Designing a minibinder against the Cyclophilin TM1367-like domain-containing protein

This site on the Cyclophilin TM1367-like domain-containing protein mixes broad aromatic rings and prolines with hydroxyls, backbone groups and an acidic side chain. A binder has to cover the nonpolar surfaces without leaving the polar groups among them buried and unpaired. All structures and changes in binding described here are computational predictions, and none has been checked by measurement.

Target sequence: MRICITFNNNITVPAELNDSETARKIQDALPLAGRVNTWGHEIYFSIPVKAGLEKGATEVMEIGDIAYWPPGHALCLFFGPTPASVDDKPRAASPVNKIGRFEADSHILKQVPDGARVEIKEA

Starting binder, 86 residues: QRELSRRERRLLHEVAREFFREIREKGLFQGDEDEFAFFMRDFYAFLVYVFRGGEPDFSKFEKYKGVDPERLFERFKELLRERLRQ

The predicted pose of the binder on its target:
């Protein structure tokens, strides 16, 4: 499913949800809204979706990954190293469910401040 | 920054679990379950950074209502010192 992620009504990032069980739950909950939190080069916020870890859940991420972090019921966007990283790759704090990919240069996401408004809707 | 040994990481993790349990049981955190999960992740990353030789920076914690991060860090260090005496 194609989606649009918009920050402060002025930065729009195209993305796609995959076919995972968690991604389908997220699809059914659209539109979503929240306030941005940052954790190194990760943007995250709480969503009204409850899901457990899926088979294949991992903390090893790539730039462009969208994931679901169960401890905070959070949707996460990875665009560079995090405090958990051991190299230049993104790393989640604990295993996450990969739920899609976004299409944007990392420098665009680095401009998104902590506390920014975020909206996610079907494209 | 230096790497922490496996033993150091295990000790830090164990003390942090006790510390976060204490915060929750004593009602020292203002926020819901999700906000507390975010706080725990941020604070643990801060601890790892500092114990690897980084300079403490408490500004990240201003978004958490009712949190005195310097006092919480002092409390964490007290728990760690108690554990090391055993």
């Amino acid at each position: 499913m194609r989606i649009c992620i918009t920050f402060n009504n002025n930065i729009t990032v195209p993305a796609e949800l995959n076919d995972s069980e968690t991604a389908r739950k997220i699809q059914d909950a659209l539109p979503l809204a929240g306030r941005v939190n940052t954790w190194g080069h990760e943007i995250y916020f709480s969503i009204p979706v409850k899901a457990g870890l899926e088979k294949g859940a991992t903390e090893v991420m790539e730039i462009g990954d969208i994931a679901y972090w169960p401890p905070g019921h959070a949707l996460c966007l990875f665009f560079g190293p995090t405090p958990a990283s051991v190299d230049d790759k993104p790393r989640a704090a604990s295993p996450v469910n990969k739920i899609g990919r976004f299409e944007a240069d990392s420098h665009i996401l680095k401009q998104v401040p902590d506390g920014a408004r975020v909206e996610i809707k079907e494209a | 920054q230096r790497e922490l040994s496996r033993r150091e990481r295990r000790l830090l993790h164990e003390v942090a679990r006790e510390f976060f349990r204490e915060i929750r049981e004593k009602g020292l955190f203002q926020g819901d379950e999700d906000e507390f999960a975010f706080f725990m992740r941020d604070f643990y990353a801060f601890l790892v950074y500092v114990f690897r030789g980084g300079e403490p920076d408490f500004s990240k914690f201003e978004k958490y209502k009712g949190v005195d991060p310097e006092r919480l860090f002092e409390r964490f260090k007290e728990l760690l010192r108690e554990r090391l005496r055993q």

The starting binder meets the target mainly through helix 2, using Asp34, Ala37, Phe38, Arg41, Asp42 and Ala45, with further contacts from Lys60 and Lys63 in a loop. Each trial makes its substitutions in the parent, the best design so far, and is compared with it.

Trial 1. F38Y+R41Y gives a large predicted loss. Binder Phe38 lies against target Tyr44, Ser46, Trp69, Gly72 and Ala74, while binder Arg41 runs along target Trp39, Tyr44, Trp69 and Ala93 and forms a salt bridge with Glu42. The new Tyr38 hydrogen-bonds to target Ser46 but leaves Trp69, and Tyr41 replaces the salt bridge with a hydrogen bond. The binder shifts, suggesting that the new rings do not fit the original arrangement.

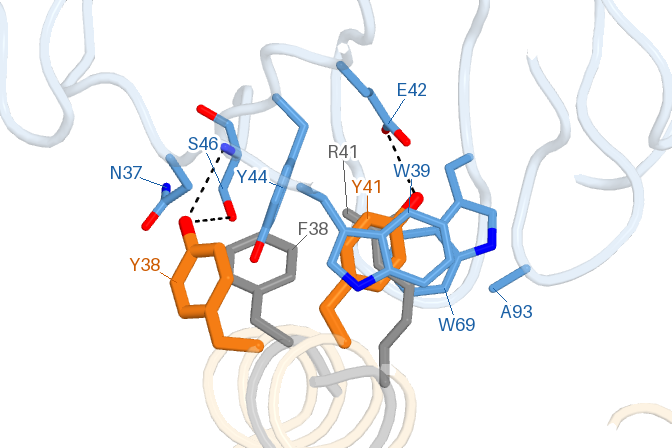
F38Y+R41Y near target Trp39, Glu42, Tyr44, Ser46 and Trp69, with old side chains in gray, new ones in orange and target residues in blue. Each close-up shows one of several predicted models, with close polar atoms joined by dashes; the text counts only contacts that most of the models share.

Trial 2. With A37L+R41H, predicted affinity falls steeply. The variant has no reliable placement on the target. Leucine may crowd the spot where binder Ala37 meets target Trp69 and Pro71, and histidine lacks arginine's reach and dependable charge, but their effects cannot be separated.

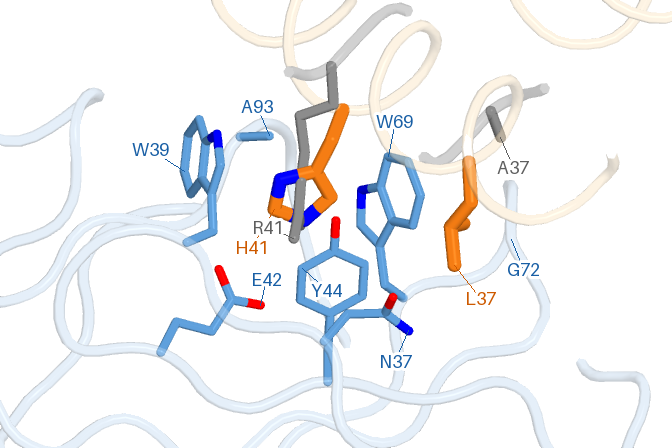
A37L+R41H beside target Trp39, Glu42, Trp69 and Gly72.

Trial 3. K60L is expected to reduce affinity. Binder Lys60 hydrogen-bonds to target Thr38, including its backbone, whereas leucine has no side-chain donor and makes no lasting contact. Binder Asp34 and Asp42 also lose their bonds to target Ser46 and Trp39, so the loop may help position helix 2.

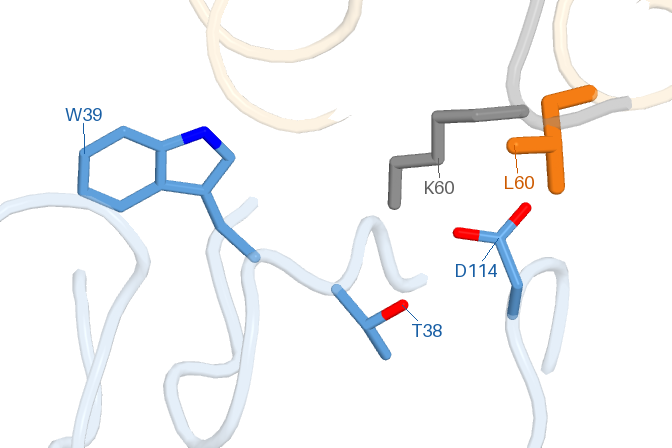
K60L near target Thr38, Trp39 and Asp114.

Trial 4. R41N+K60P scores far below the parent. No dependable complex emerges. Asparagine is short and neutral where binder Arg41 reaches target Glu42, and proline cannot donate the hydrogen bonds that binder Lys60 offers target Thr38. Either could be responsible.

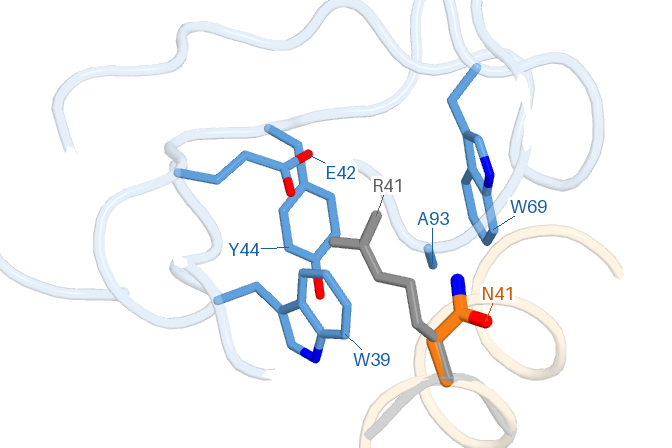
R41N, laid onto the parent's pose, among target Trp39, Glu42, Tyr44 and Trp69.

Trial 5. R41F is predicted to be severely damaging. The binding position becomes uncertain. Although aromatic target residues surround binder position 41, a rigid ring may fit between them less well than arginine's flexible chain, and it offers nothing to target Glu42.

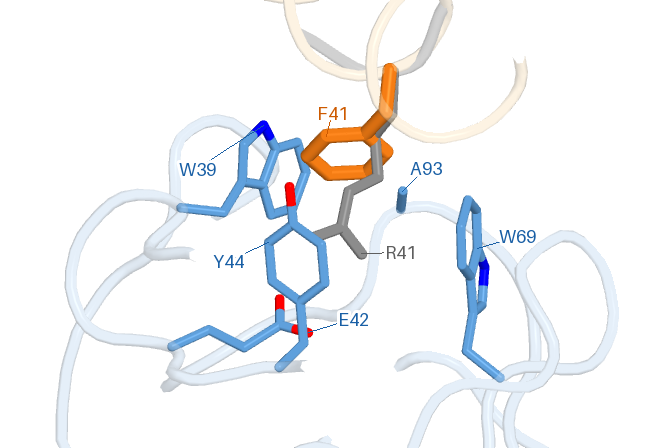
R41F, laid onto the parent's pose, with target Trp39, Glu42, Tyr44 and Trp69.

Trial 6. For K60Y, the predicted loss is large. The model cannot place this binder with confidence. Tyrosine can donate a hydrogen bond, but its bulk and geometry probably make it a poor stand-in for binder Lys60 at target Thr38.

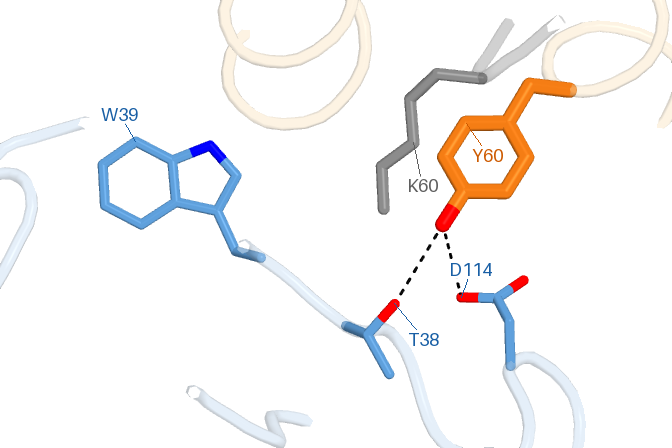
K60Y beside target Thr38, Trp39 and Asp114.

Trial 7. R41Q+A45Y is expected to reduce affinity sharply. There is no trustworthy pose to inspect. Glutamine removes the charge facing target Glu42, while tyrosine adds considerable bulk where binder Ala45 touches target Trp39 and Pro83. Neither is tested alone here.

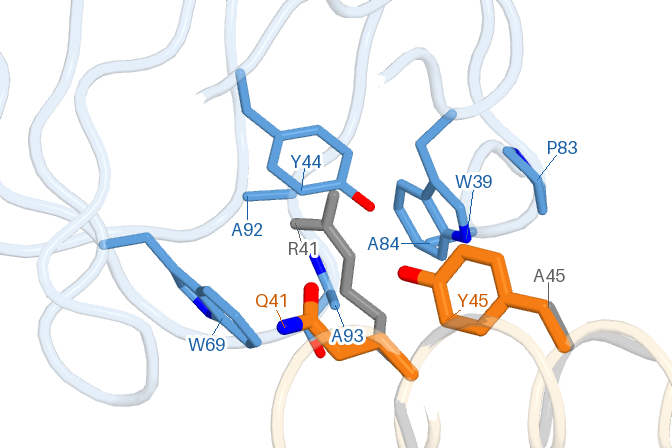
R41Q+A45Y, laid onto the parent's pose, near target Trp39, Tyr44, Trp69 and Pro83.

Trial 8. R41P is predicted to be tolerated, scoring about level with the parent, which is retained. Binder Pro41 loses the salt bridge but still touches target Trp39 and Trp69, and its backbone hydrogen-bonds to Trp39. The binder shifts: its Asp34 loses hydrogen bonds, its Arg9 reaches target Val86, and its Tyr44 meets target Trp39 and Pro83. These new contacts may offset the losses, so the salt bridge appears dispensable in a different pose, even though proline usually strains a helix.

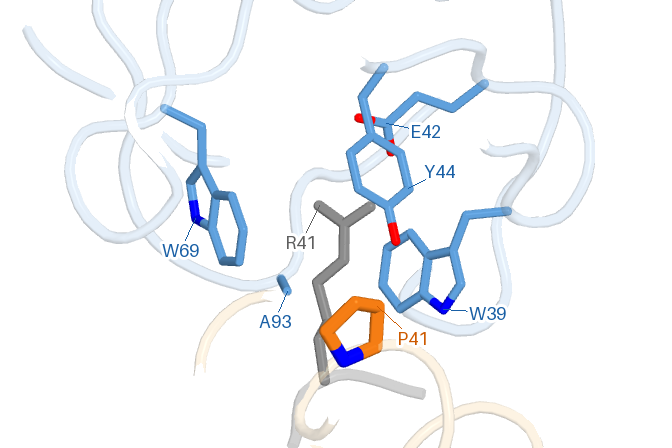
R41P among target Trp39, Glu42, Tyr44 and Trp69.

Trial 9. Predicted affinity falls with D42L+A45P. Binder Asp42 hydrogen-bonds to target Trp39, whereas Leu42 finds no stable partner. Binder Pro45 keeps alanine's contact with target Pro83 but gives up Trp39. The pose moves and binder Phe38 leaves target Trp69, changes that could stem from the missing bond or from proline distorting helix 2.

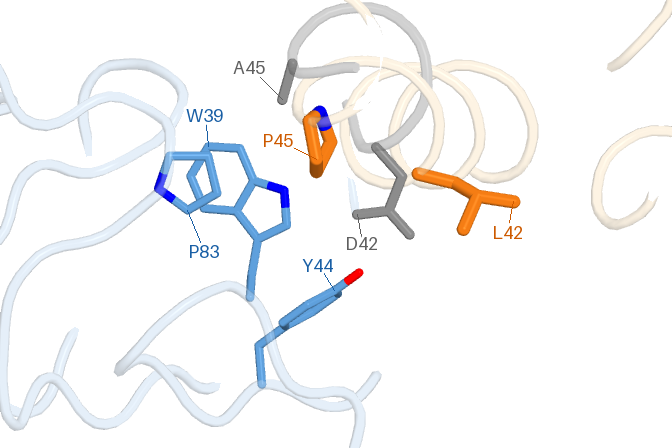
D42L+A45P near target Trp39, Tyr44 and Pro83.

Trial 10. R41E brings a large predicted loss. No convincing bound arrangement is found. Reversing the charge at binder position 41 would put a carboxylate near target Glu42, plausibly turning attraction into repulsion.

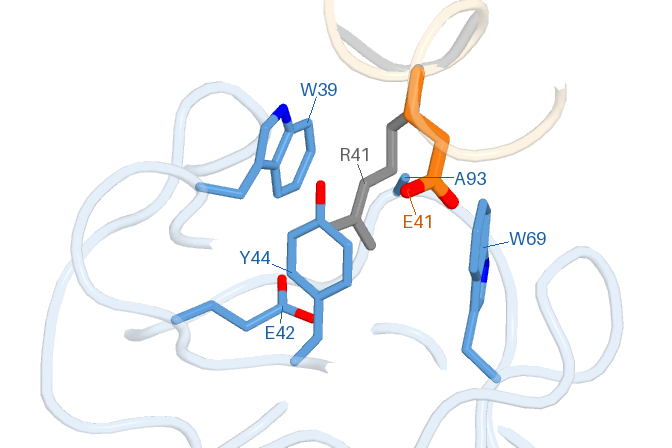
R41E, laid onto the parent's pose, with target Trp39, Glu42, Tyr44 and Trp69.

Trial 11. A37V scores below the parent. Binder Val37 keeps alanine's contacts with target Trp69 and Pro71 and adds Gly72, while binder Asp34 no longer rests against target His73. The contacts do not clearly explain the result, though a branched side chain may fit tightly here and is less favorable in a helix.

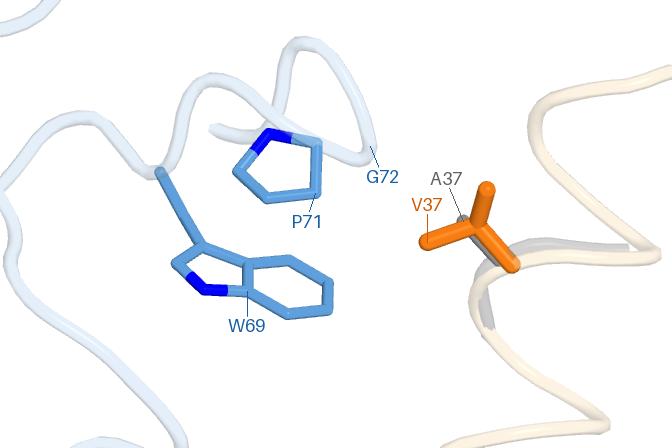
A37V against target Trp69, Pro71 and Gly72.

Trial 12. With F38E, predicted affinity falls a long way. The complex cannot be modelled reliably. Glutamate takes away the ring that binder Phe38 sets against target Tyr44 and Trp69, and partly burying its charge there is probably costly.

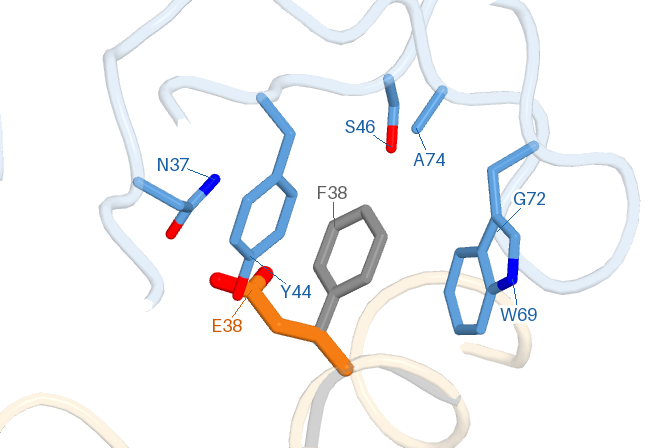
F38E, laid onto the parent's pose, near target Tyr44, Ser46, Trp69 and Gly72.

Trial 13. D34Q gives a large predicted gain and becomes the parent. Binder Asp34 hydrogen-bonds to target Ser46 and His73. Gln34 keeps Ser46 and exchanges His73 for a bond to the backbone of Gly72, probably helped by its longer reach and an amide that can donate as well as accept. Helix 1 also engages, with binder Arg6 touching target Val86 and Arg9 bonding to the backbone of target Ser85. Binder Arg41 gains a backbone bond to target Trp39, while Asp42 loses its bond there and Phe38 leaves target Ser46 and Ala74.

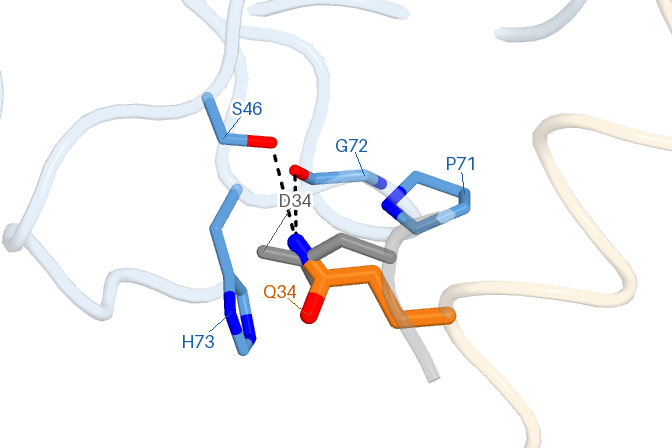
D34Q with target Ser46, Pro71, Gly72 and His73.

Trial 14. R6N+F19L scores far below the new parent. Binder Asn6 only grazes target Val86, which Arg6 rests against. Neither phenylalanine nor leucine at binder position 19 holds a contact with the target, so any effect there may act through the binder's own fold. The small interface change does little to explain so large a predicted loss.

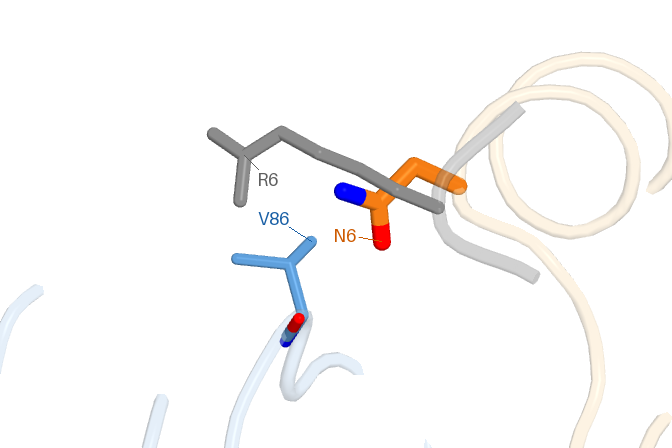
R6N beside target Val86.

Trial 15. F38W+R41Q is predicted to be highly damaging. Binder Trp38 stays against target Tyr44 but trades Trp69 and Gly72 for Asn37 and Ser46. Binder Gln41 hydrogen-bonds to target Tyr44 and loses the salt bridge to Glu42, and binder Arg6 leaves target Val86. As in trial 1, a larger ring at 38 and a neutral residue at 41 arrive together, so their shares are unknown.

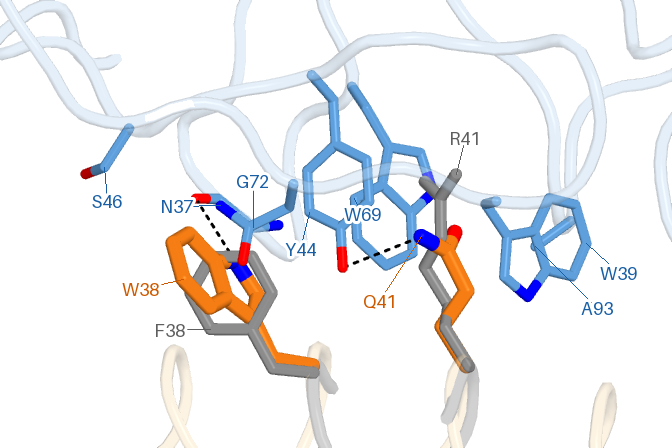
F38W+R41Q among target Asn37, Trp39, Tyr44, Ser46 and Trp69.

Trial 16. R6N+R41K is expected to enhance affinity, and both substitutions are carried forward. Binder Lys41 preserves arginine's contacts with target Trp39, Tyr44, Trp69 and Ala93, along with the Glu42 salt bridge, and its slimmer tip may fit more easily. Binder Phe38 gains target Asn37, while Asn6 again only brushes target Val86. Neither substitution is isolated, but the contrast with trial 14 suggests either that F19L is the liability there or that lysine compensates for R6N here.

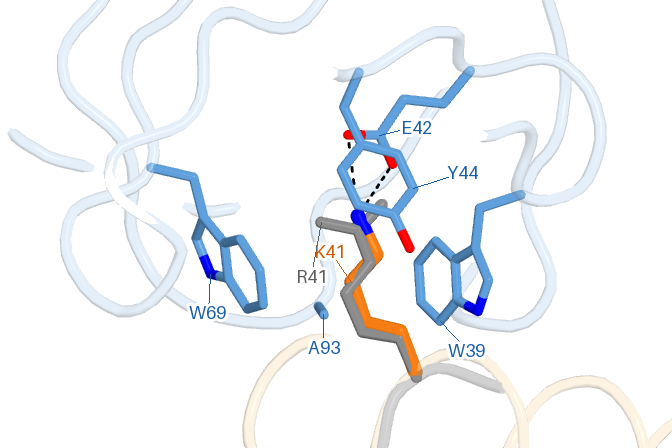
R41K with target Trp39, Glu42, Tyr44, Trp69 and Ala93.

Trial 17. H13K+A45D leads to a large predicted loss. Binder Lys13 reaches target Pro81, where histidine has no steady partner, but Asp45 loses alanine's contact with target Pro83. The binder shifts, and its Arg17 gains backbone bonds to target Ser85 and Asp87 while its Gln34 and Arg9 lose their hydrogen bonds. A carboxylate facing a nonpolar proline ring is a plausible cause.

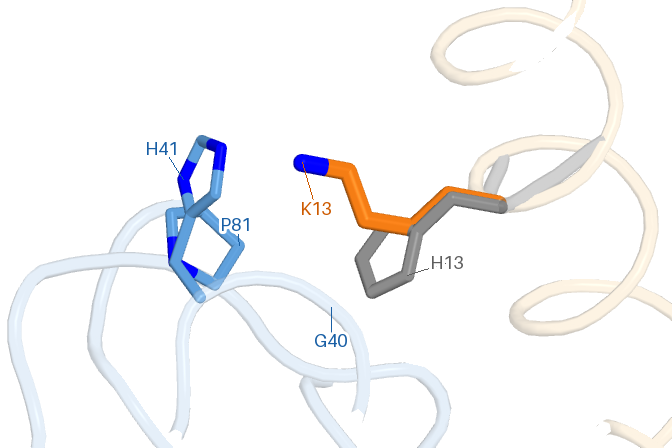
H13K near target Gly40, His41 and Pro81, with the old binder laid onto the new pose.

Trial 18. H13K+V48Y leaves predicted affinity about unchanged, and the parent stands. Binder Lys13 makes only glancing contact with target Glu59. Binder Tyr48 lies against target Pro83, which valine scarcely reaches, but binder Ala45 loses Pro83 and Phe38 loses target Trp69, so the changes may cancel. That H13K is tolerated here points toward A45D in trial 17, without proving it.

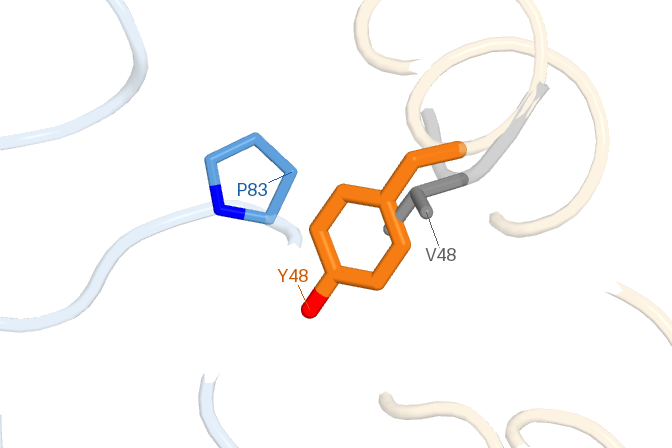
V48Y against target Pro83.

The best design overall comes from trial 16 and carries R6N+D34Q+R41K. Its predicted affinity is far above that of the starting binder, and its interface is modelled with confidence.

Final binder: QRELSNRERRLLHEVAREFFREIREKGLFQGDEQEFAFFMKDFYAFLVYVFRGGEPDFSKFEKYKGVDPERLFERFKELLRERLRQ

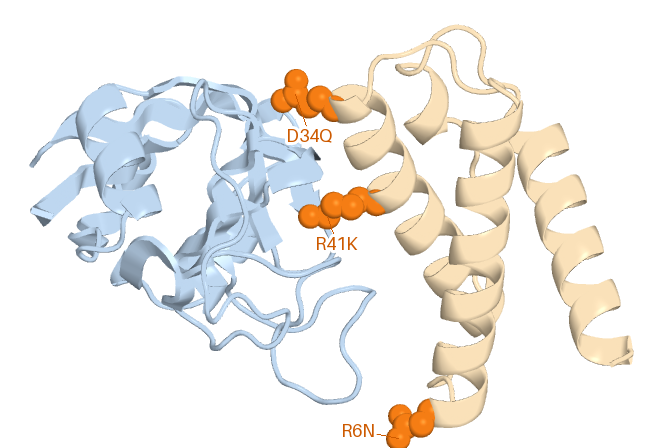
The final complex, with the target in pale blue, the binder in pale orange and side chains that differ from the start as orange spheres.

The predictions favor an interface carried by binder positions 34, 37, 38, 41 and 45 on helix 2. At 34 they favor glutamine, whose neutral amide links target Ser46 and the Gly72 backbone, and this is the only predicted gain traced to a single substitution. At 38 they favor phenylalanine against target Tyr44 and Trp69. At 41 they favor a long, flexible, positive side chain, lysine in the best design, that passes the aromatic rings and pairs with target Glu42. Proline is tolerated there with a shifted pose. Small, nonpolar alanine suits 37, beside target Trp69 and Pro71, and 45, beside target Pro83, although 45 is only changed in combination.

Around this core, binder Tyr44 covers target Pro83 and binder Arg9 bonds to the Ser85 backbone, neither having been varied. Lysine is preferred at binder position 60 in the starting design, though it is not among the final design's steady contacts. The predictions argue against acids at 38 or 41, phenylalanine at 41, valine at 37, and leucine or tyrosine at 60. On weaker evidence from paired substitutions, they also discourage larger rings at 38, bulk, charge or proline at 45, and replacing binder Phe19.